Researcher: The target is a DUF2018 domain-containing protein: MITFNFDKEYTTTPYARNEEHDKEKNGKDFEENYLSKWINEKREVLIKVDNLELPFSDSFVDASFCKLIRQDKELFNKYIKIDDKTEDEKDLLNTIKEVLARQ

The starting binder is a 121-residue nanobody: QVQLQESGGGLVQPGGSLRLSCAASGFTFSIYRMYWVRQAPEKGLEWVSTIFADGSGSYYADSVKGRFTVSRDNAKNTLYLQMNSLKPEDAAQYYCAKIPDAGDDDDALYRGQGTQVTVSS

Predicted structure:
Amino acid sequence: MITFNFDKEYTTTPYARNEEHDKEKNGKDFEENYLSKWINEKREVLIKVDNLELPFSDSFVDASFCKLIRQDKELFNKYIKIDDKTEDEKDLLNTIKEVLARQ
Amino acid sequence: QVQLQESGGGLVQPGGSLRLSCAASGFTFSIYRMYWVRQAPEKGLEWVSTIFADGSGSYYADSVKGRFTVSRDNAKNTLYLQMNSLKPEDAAQYYCAKIPDAGDDDDALYRGQGTQVTVSS
């Protein structure tokens, strides 16, 4: 199982849905080039998050985590684990829950 | 249109207390989690606290944990931050914040004008 430190390896400001608001670091990019890639490679990943400058936005989470969970929750959960130790991780888990519930 | 208005800032001595308020309108306050963020001069925004939509959970940056308490009154559309044991490093412009709805293409953070907290030593 691979550990991925989101704030160090991706971004500290996860707020853009797609390239319109951040060309390099956005929810669409994270879904396509990280989450879907790991799932397609059958790679179990533990995502850790700490020291964000801004919290995850609904738009980022909707376009990334929630998109894949809506498509196949069991497949997502088989490969993608989100840690629950830091305040940023707890906020992410709650954000995912709230976005899914409002859909 | 989302509107947020912070109040309650001021000048205090180290070790003092302040209570910030945030009046919210233009959205259904009770179904969105809310944030407090702050910005010191020449620094970026710093996350301070999060409270869940129903108030069932709240989280704090390590630098304020144990000293600050976030709360909300969904009947009054109001967010609060009780700040105790204030330190000079807490001096900043404080904002309540709402992240854009997932259905919006606007990624801008909604916040008010902010309220200034100054801690003189």

What is the site like?

Modeller: It combines target loops, including Y15 to N18 and D50 to S57, with helices bearing the acidic D58, D62, E87, D91 and E98 and the basic K90 and R102. Numbering is sequential along each chain, with no antibody scheme. The structures and binding effects are all model predictions, so experiments might show otherwise.

Researcher: The starting binder has no reliable pose, so the contacts of its F52, in CDR2, are unknown. What is the expected affinity change for F52Q?

Modeller: A decrease. With a polar amide replacing the ring, the pose is still uncertain, so no contact explains the drop. The starting design remains the running best.

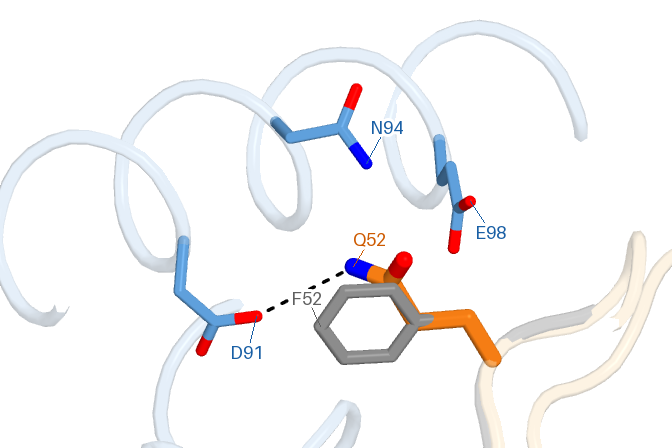
F52Q near target D91, N94 and E98, with the old binder laid onto the new pose, the old side chain gray, the new one orange and target residues blue. These views use one predicted model apiece and draw its polar contacts as dashes; a bond that most other predictions lack is treated as absent in the text.

Researcher: The binder's I99, in CDR3, has no assignable partners either. Briefly: I99T and binding?

Modeller: No predicted effect. The smaller, more polar threonine leaves the placement unresolved, and the swap is not kept.

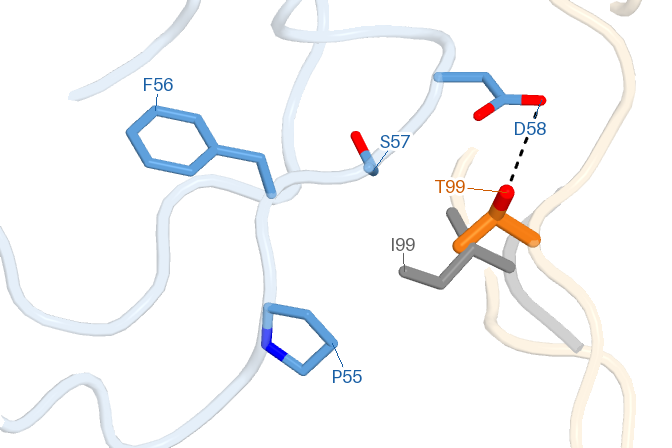
I99T beside target P55, F56, S57 and D58.

Researcher: Does I99Y, at that same unplaced isoleucine, sacrifice binding strength?

Modeller: No, predicted strength improves greatly, and a well-defined pose appears. The tyrosine lies against target Y15, P55, F56 and S57 and hydrogen-bonds to the P55 backbone. A broad ring with a polar tip probably anchors CDR3 on these loops. This candidate becomes the running best.

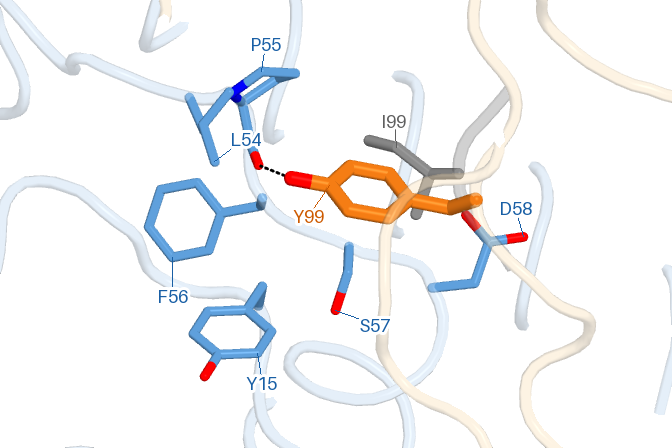
I99Y among target Y15, P55, F56 and S57.

Researcher: In that pose, CDR1's Y35 rests on target P55. If the binder carried Y35R, would its binding get stronger?

Modeller: No, it is predicted to weaken sharply instead, and the pose becomes uncertain. Aromatic rings stack well on proline, and a flexible, charged arginine is probably a poor substitute.

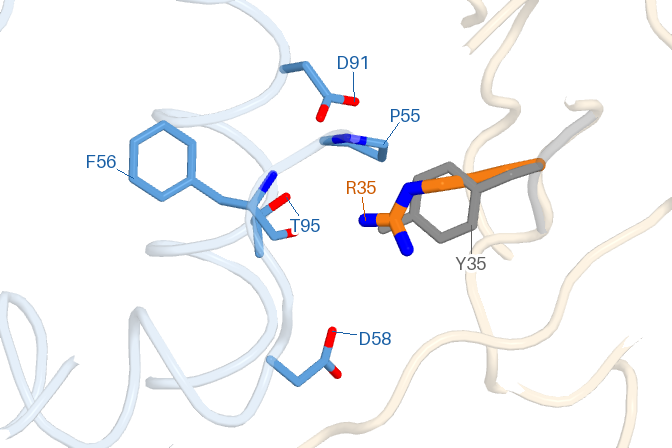
Y35R laid onto the earlier design's pose, near target P55, D58 and D91.

Researcher: CDR3's D107 contacts target Y15, A16, R17 and H21, and hydrogen-bonds to H21, S59 and the R17 backbone. What affinity change is expected for D107Q?

Modeller: A large decrease. Glutamine still touches target R17 and H21 but makes none of those hydrogen bonds, and the binder's Y60 backbone loses its bond to target E87. The short carboxylate seems to suit this cluster of donors better than a longer, neutral amide.

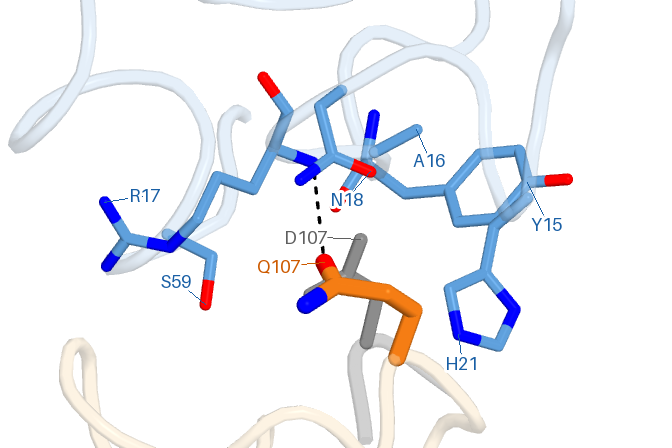
D107Q with target Y15, A16, R17, H21 and S59.

Researcher: A102, also in CDR3, sits against target D58 and D62, and its backbone hydrogen-bonds to target R17. Briefly: A102P and binding?

Modeller: Impairs it, by prediction. Proline keeps both aspartate contacts but loses the bond to R17, while binder Y99 loses touch with target Y15. Proline's ring restricts the backbone, which may distort the loop.

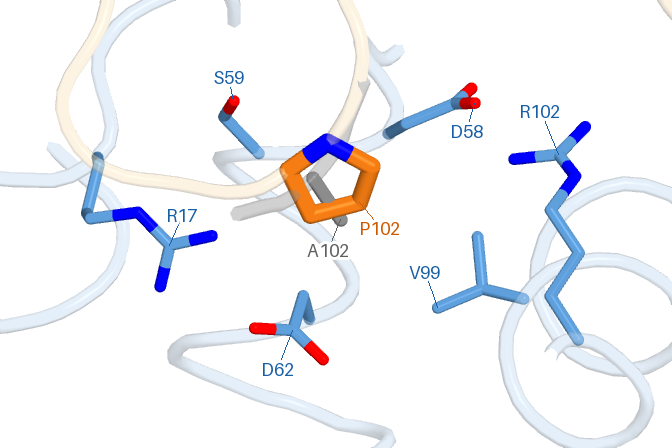
A102P near target R17, D58 and D62.

Researcher: Binder Y99 spans target Y15, P55, F56 and S57. Does Y99M cost binding strength?

Modeller: Yes, much of the predicted strength goes. Methionine reaches only target S57. Binder T50, K65 and A102 also lose contacts with target D91, E87 and D58 respectively, although binder D107 gains a backbone hydrogen bond to target Y15. A slender chain apparently cannot cover the surface that the ring does.

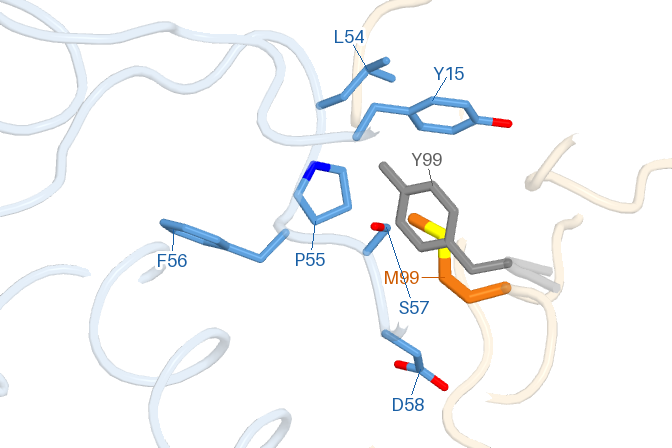
Y99M among target Y15, P55, F56 and S57.

Researcher: Back to binder Y35, which lies on target P55. Would Y35A make binding stronger?

Modeller: No, modelled binding is far weaker, with no dependable pose. Alanine adds neither charge nor bulk, so taken with the arginine result, this suggests that losing the tyrosine is itself the problem.

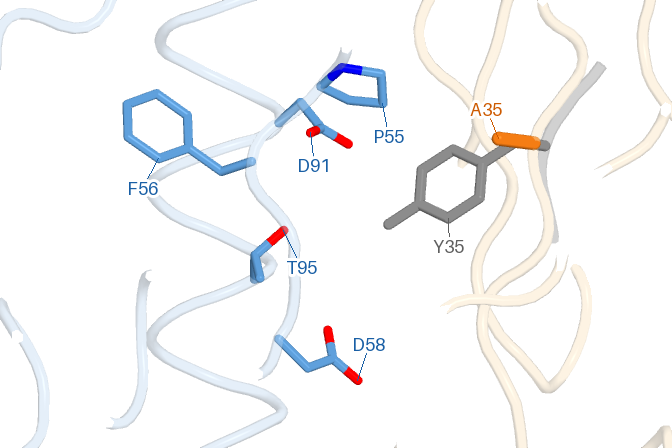
Y35A near target P55, F56 and D91.

Researcher: CDR1's R33 forms salt bridges with target D58 and E98 and leans on T95 and E98, but sits near the target's positive R102. What is the expected affinity change for R33L?

Modeller: A large decrease, and the binder no longer settles into a clear position. Leucine removes any repulsion from R102, but it cannot form either salt bridge, and those likely matter more.

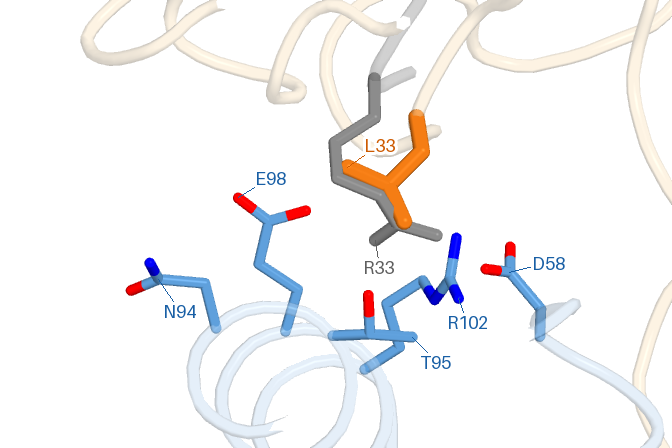
R33L with target D58, T95, E98 and R102.

Researcher: T50, in CDR2, touches target D91 and hydrogen-bonds to it. Briefly: T50N and binding?

Modeller: Predicted binding suffers. Asparagine only grazes target P55 and D91, and the pose shifts. Binder R33 gains a salt bridge to target D91 and trades packing against E98 for D58, while binder I31 meets target R102. However, binder Y35 comes off target P55. Threonine's compact shape and hydroxyl may be what fits the earlier arrangement.

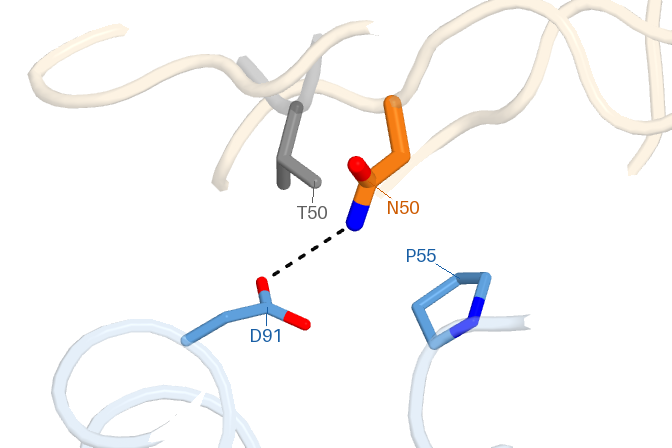
T50N beside target P55 and D91.

Researcher: Besides covering the target loops, binder Y99 hydrogen-bonds to the backbone of target P55. Does Y99N sacrifice binding strength?

Modeller: Yes, the computed loss is large, and no clear pose survives. Asparagine can donate a hydrogen bond, but it presumably lacks the reach and surface area needed here.

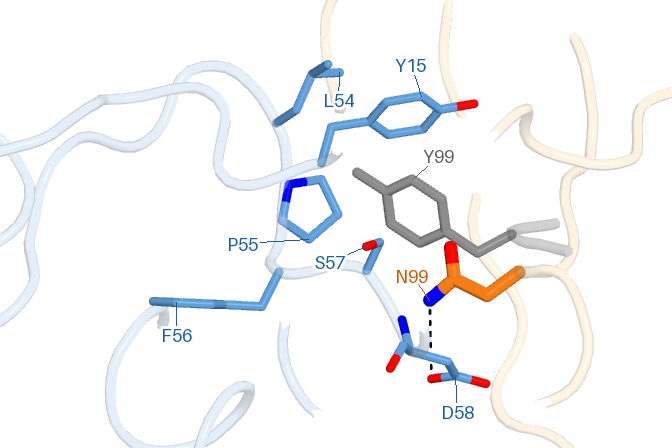
Y99N among target Y15, P55, F56 and S57.

Researcher: CDR3's L109 has no consistent contact with the target. If the binder carried L109F, would it bind more strongly?

Modeller: No, it is expected to bind more weakly. Phenylalanine reaches target L54 and P55, but binder Y99 loses its packing against target Y15, as does binder Y59 against target D91. The added bulk may disturb contacts worth more than the ones it makes.

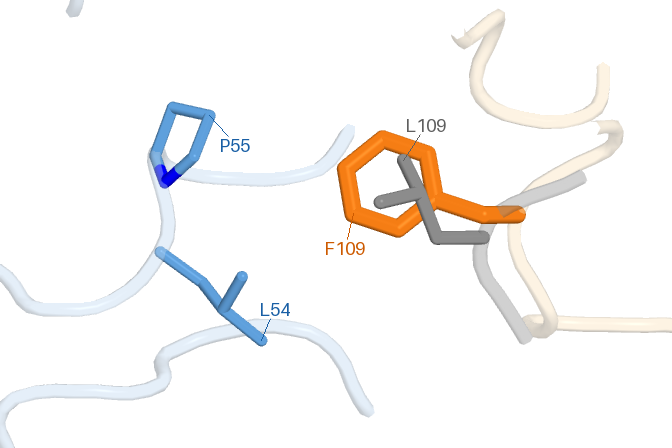
L109F beside target L54 and P55.

Researcher: What affinity change is expected for Y99L, which replaces the binder's ring against target Y15 and P55 to S57 with a branched hydrocarbon?

Modeller: A large decrease, with the pose unresolved, as it is with the original isoleucine. Hydrophobicity alone does not appear to satisfy this position.

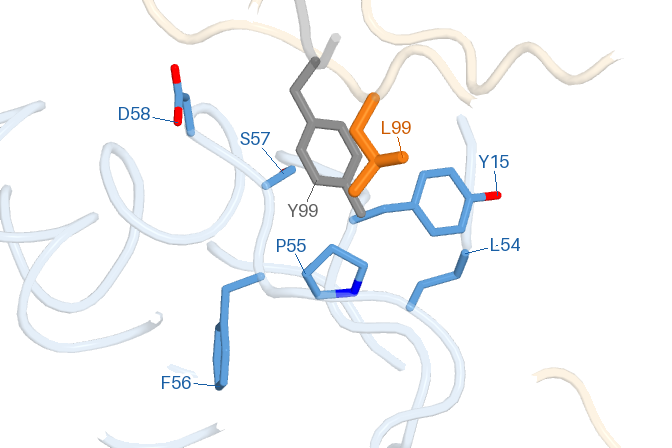
Y99L among target Y15, P55, F56 and S57.

Researcher: Binder R33 bridges target D58 and E98. Briefly: R33N and binding?

Modeller: Impairs it severely in the predictions, leaving no trustworthy pose. Polar asparagine fails as nonpolar leucine does, which points to a need for arginine's charge, its length or both.

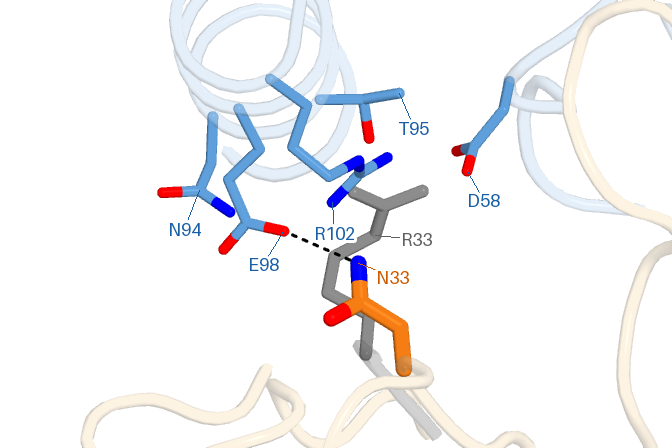
R33N with target D58, T95, E98 and R102.

Researcher: In the running best, which still carries only I99Y, F52 lies against target N94. Does F52L sacrifice binding strength?

Modeller: No, predicted strength rises greatly. Leucine keeps the N94 contact, and binder Y59 gains a hydrogen bond to that same residue. The smaller side chain may let Y59 and N94 align, though one bond may not explain so large a gain. This candidate is the new running best.

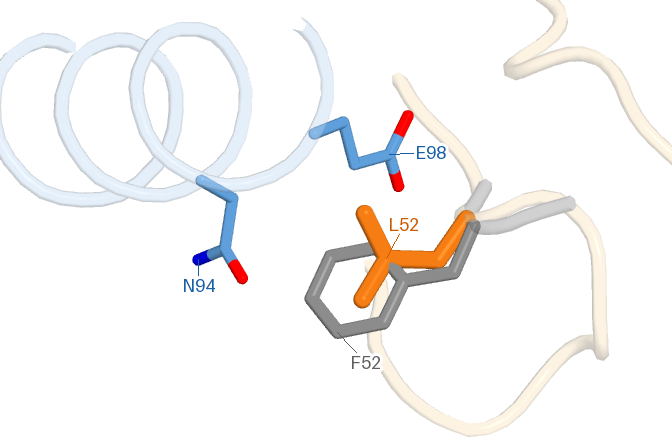
F52L beside target N94 and E98.

Researcher: Now binder L52 rests on target N94. With L52M, would binding get stronger?

Modeller: No, modelled binding stays about the same. Methionine touches target E98 as well as N94, and the binder's A53 backbone gains a hydrogen bond to E98. Meanwhile, binder Y59 and D107 lose packing against target E87 and R17 respectively. The gains and losses plausibly cancel, and leucine stays.

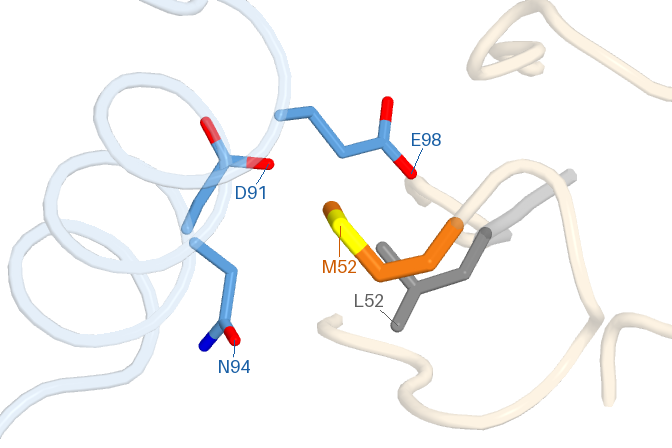
L52M near target D91, N94 and E98.

Researcher: CDR3's D105 only brushes target H21. What is the expected affinity change for D105Q?

Modeller: None to speak of. Glutamine brushes H21 just as lightly, and the swap is not kept. The same chemical change is costly at binder D107, probably because that aspartate has hydrogen bonds to the target to lose.

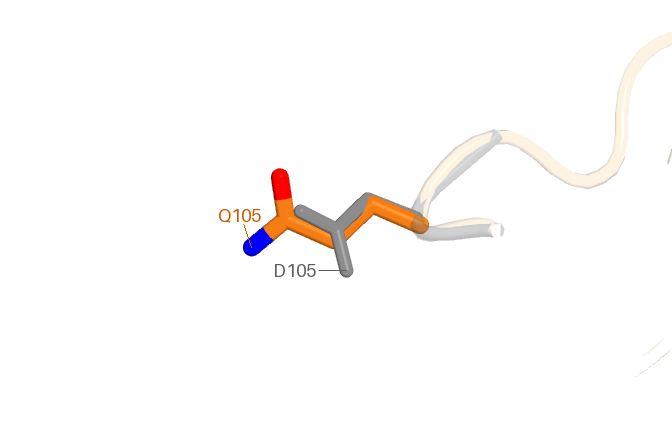
D105Q, with no target residue close enough to be drawn.

Researcher: Y32, in CDR1, makes glancing contact with target R102. Briefly: Y32D and binding?

Modeller: No appreciable effect is predicted, although the aspartate forms a salt bridge with R102. An ion pair at the edge of an interface may gain little over leaving both charges in water. The running best keeps its tyrosine.

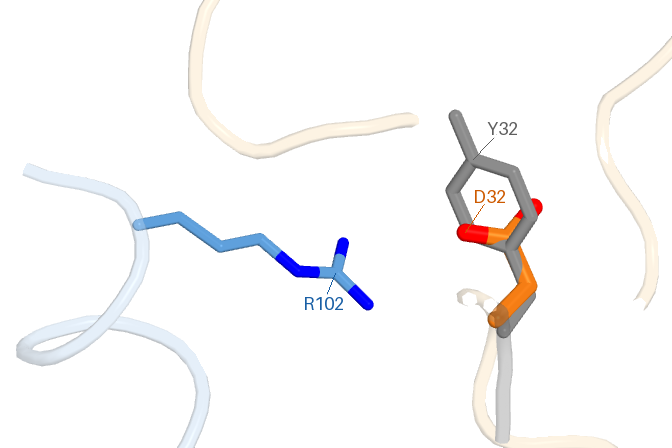
Y32D beside target R102.

Researcher: Which candidate is best overall?

Modeller: F52L/I99Y, which has a confidently modelled interface and far better predicted binding than the start. Its sequence is: QVQLQESGGGLVQPGGSLRLSCAASGFTFSIYRMYWVRQAPEKGLEWVSTILADGSGSYYADSVKGRFTVSRDNAKNTLYLQMNSLKPEDAAQYYCAKYPDAGDDDDALYRGQGTQVTVSS

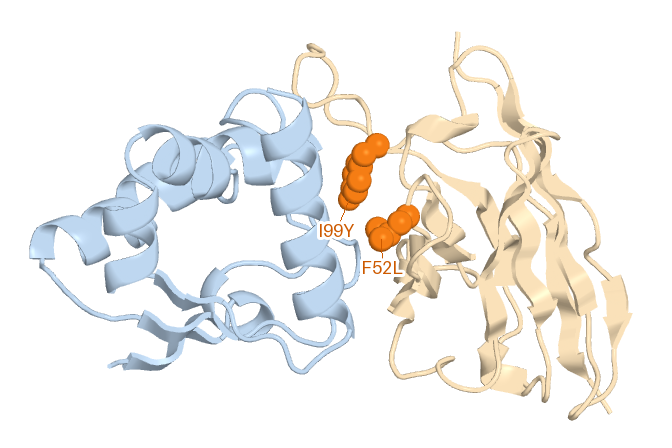
The whole final complex, with the target pale blue, the binder pale orange and the changed side chains, L52 and Y99, as orange spheres.

Researcher: So what does this target want from a binder?

Modeller: The predictions favor tyrosines at binder positions 99 and 35, both lying against target P55. At 99, none of the aliphatic or small polar residues tried comes close to a ring that also hydrogen-bonds to the target backbone.

Facing the acidic helices, they favor the binder's long, positive R33 between target D58 and E98, and its compact T50 bonded to target D91. At binder position 52, leucine or methionine suits target N94 better than phenylalanine. Glutamine does worse than phenylalanine, but that comparison is made without Y99.

In CDR3, they favor a short acid at 107, bonded to target S59 and the R17 backbone, and alanine over proline at 102. Binder W47, Y59, Y60 and K65 also meet the target around its E87, though no swap tests them.

The predictions argue against removing either anchoring tyrosine, neutralizing binder R33 or D107, or putting a bulky ring at 109. Binder positions 32 and 105 tolerate the swaps tried. An added contact is no guarantee of better predicted binding, especially when established contacts are lost in exchange.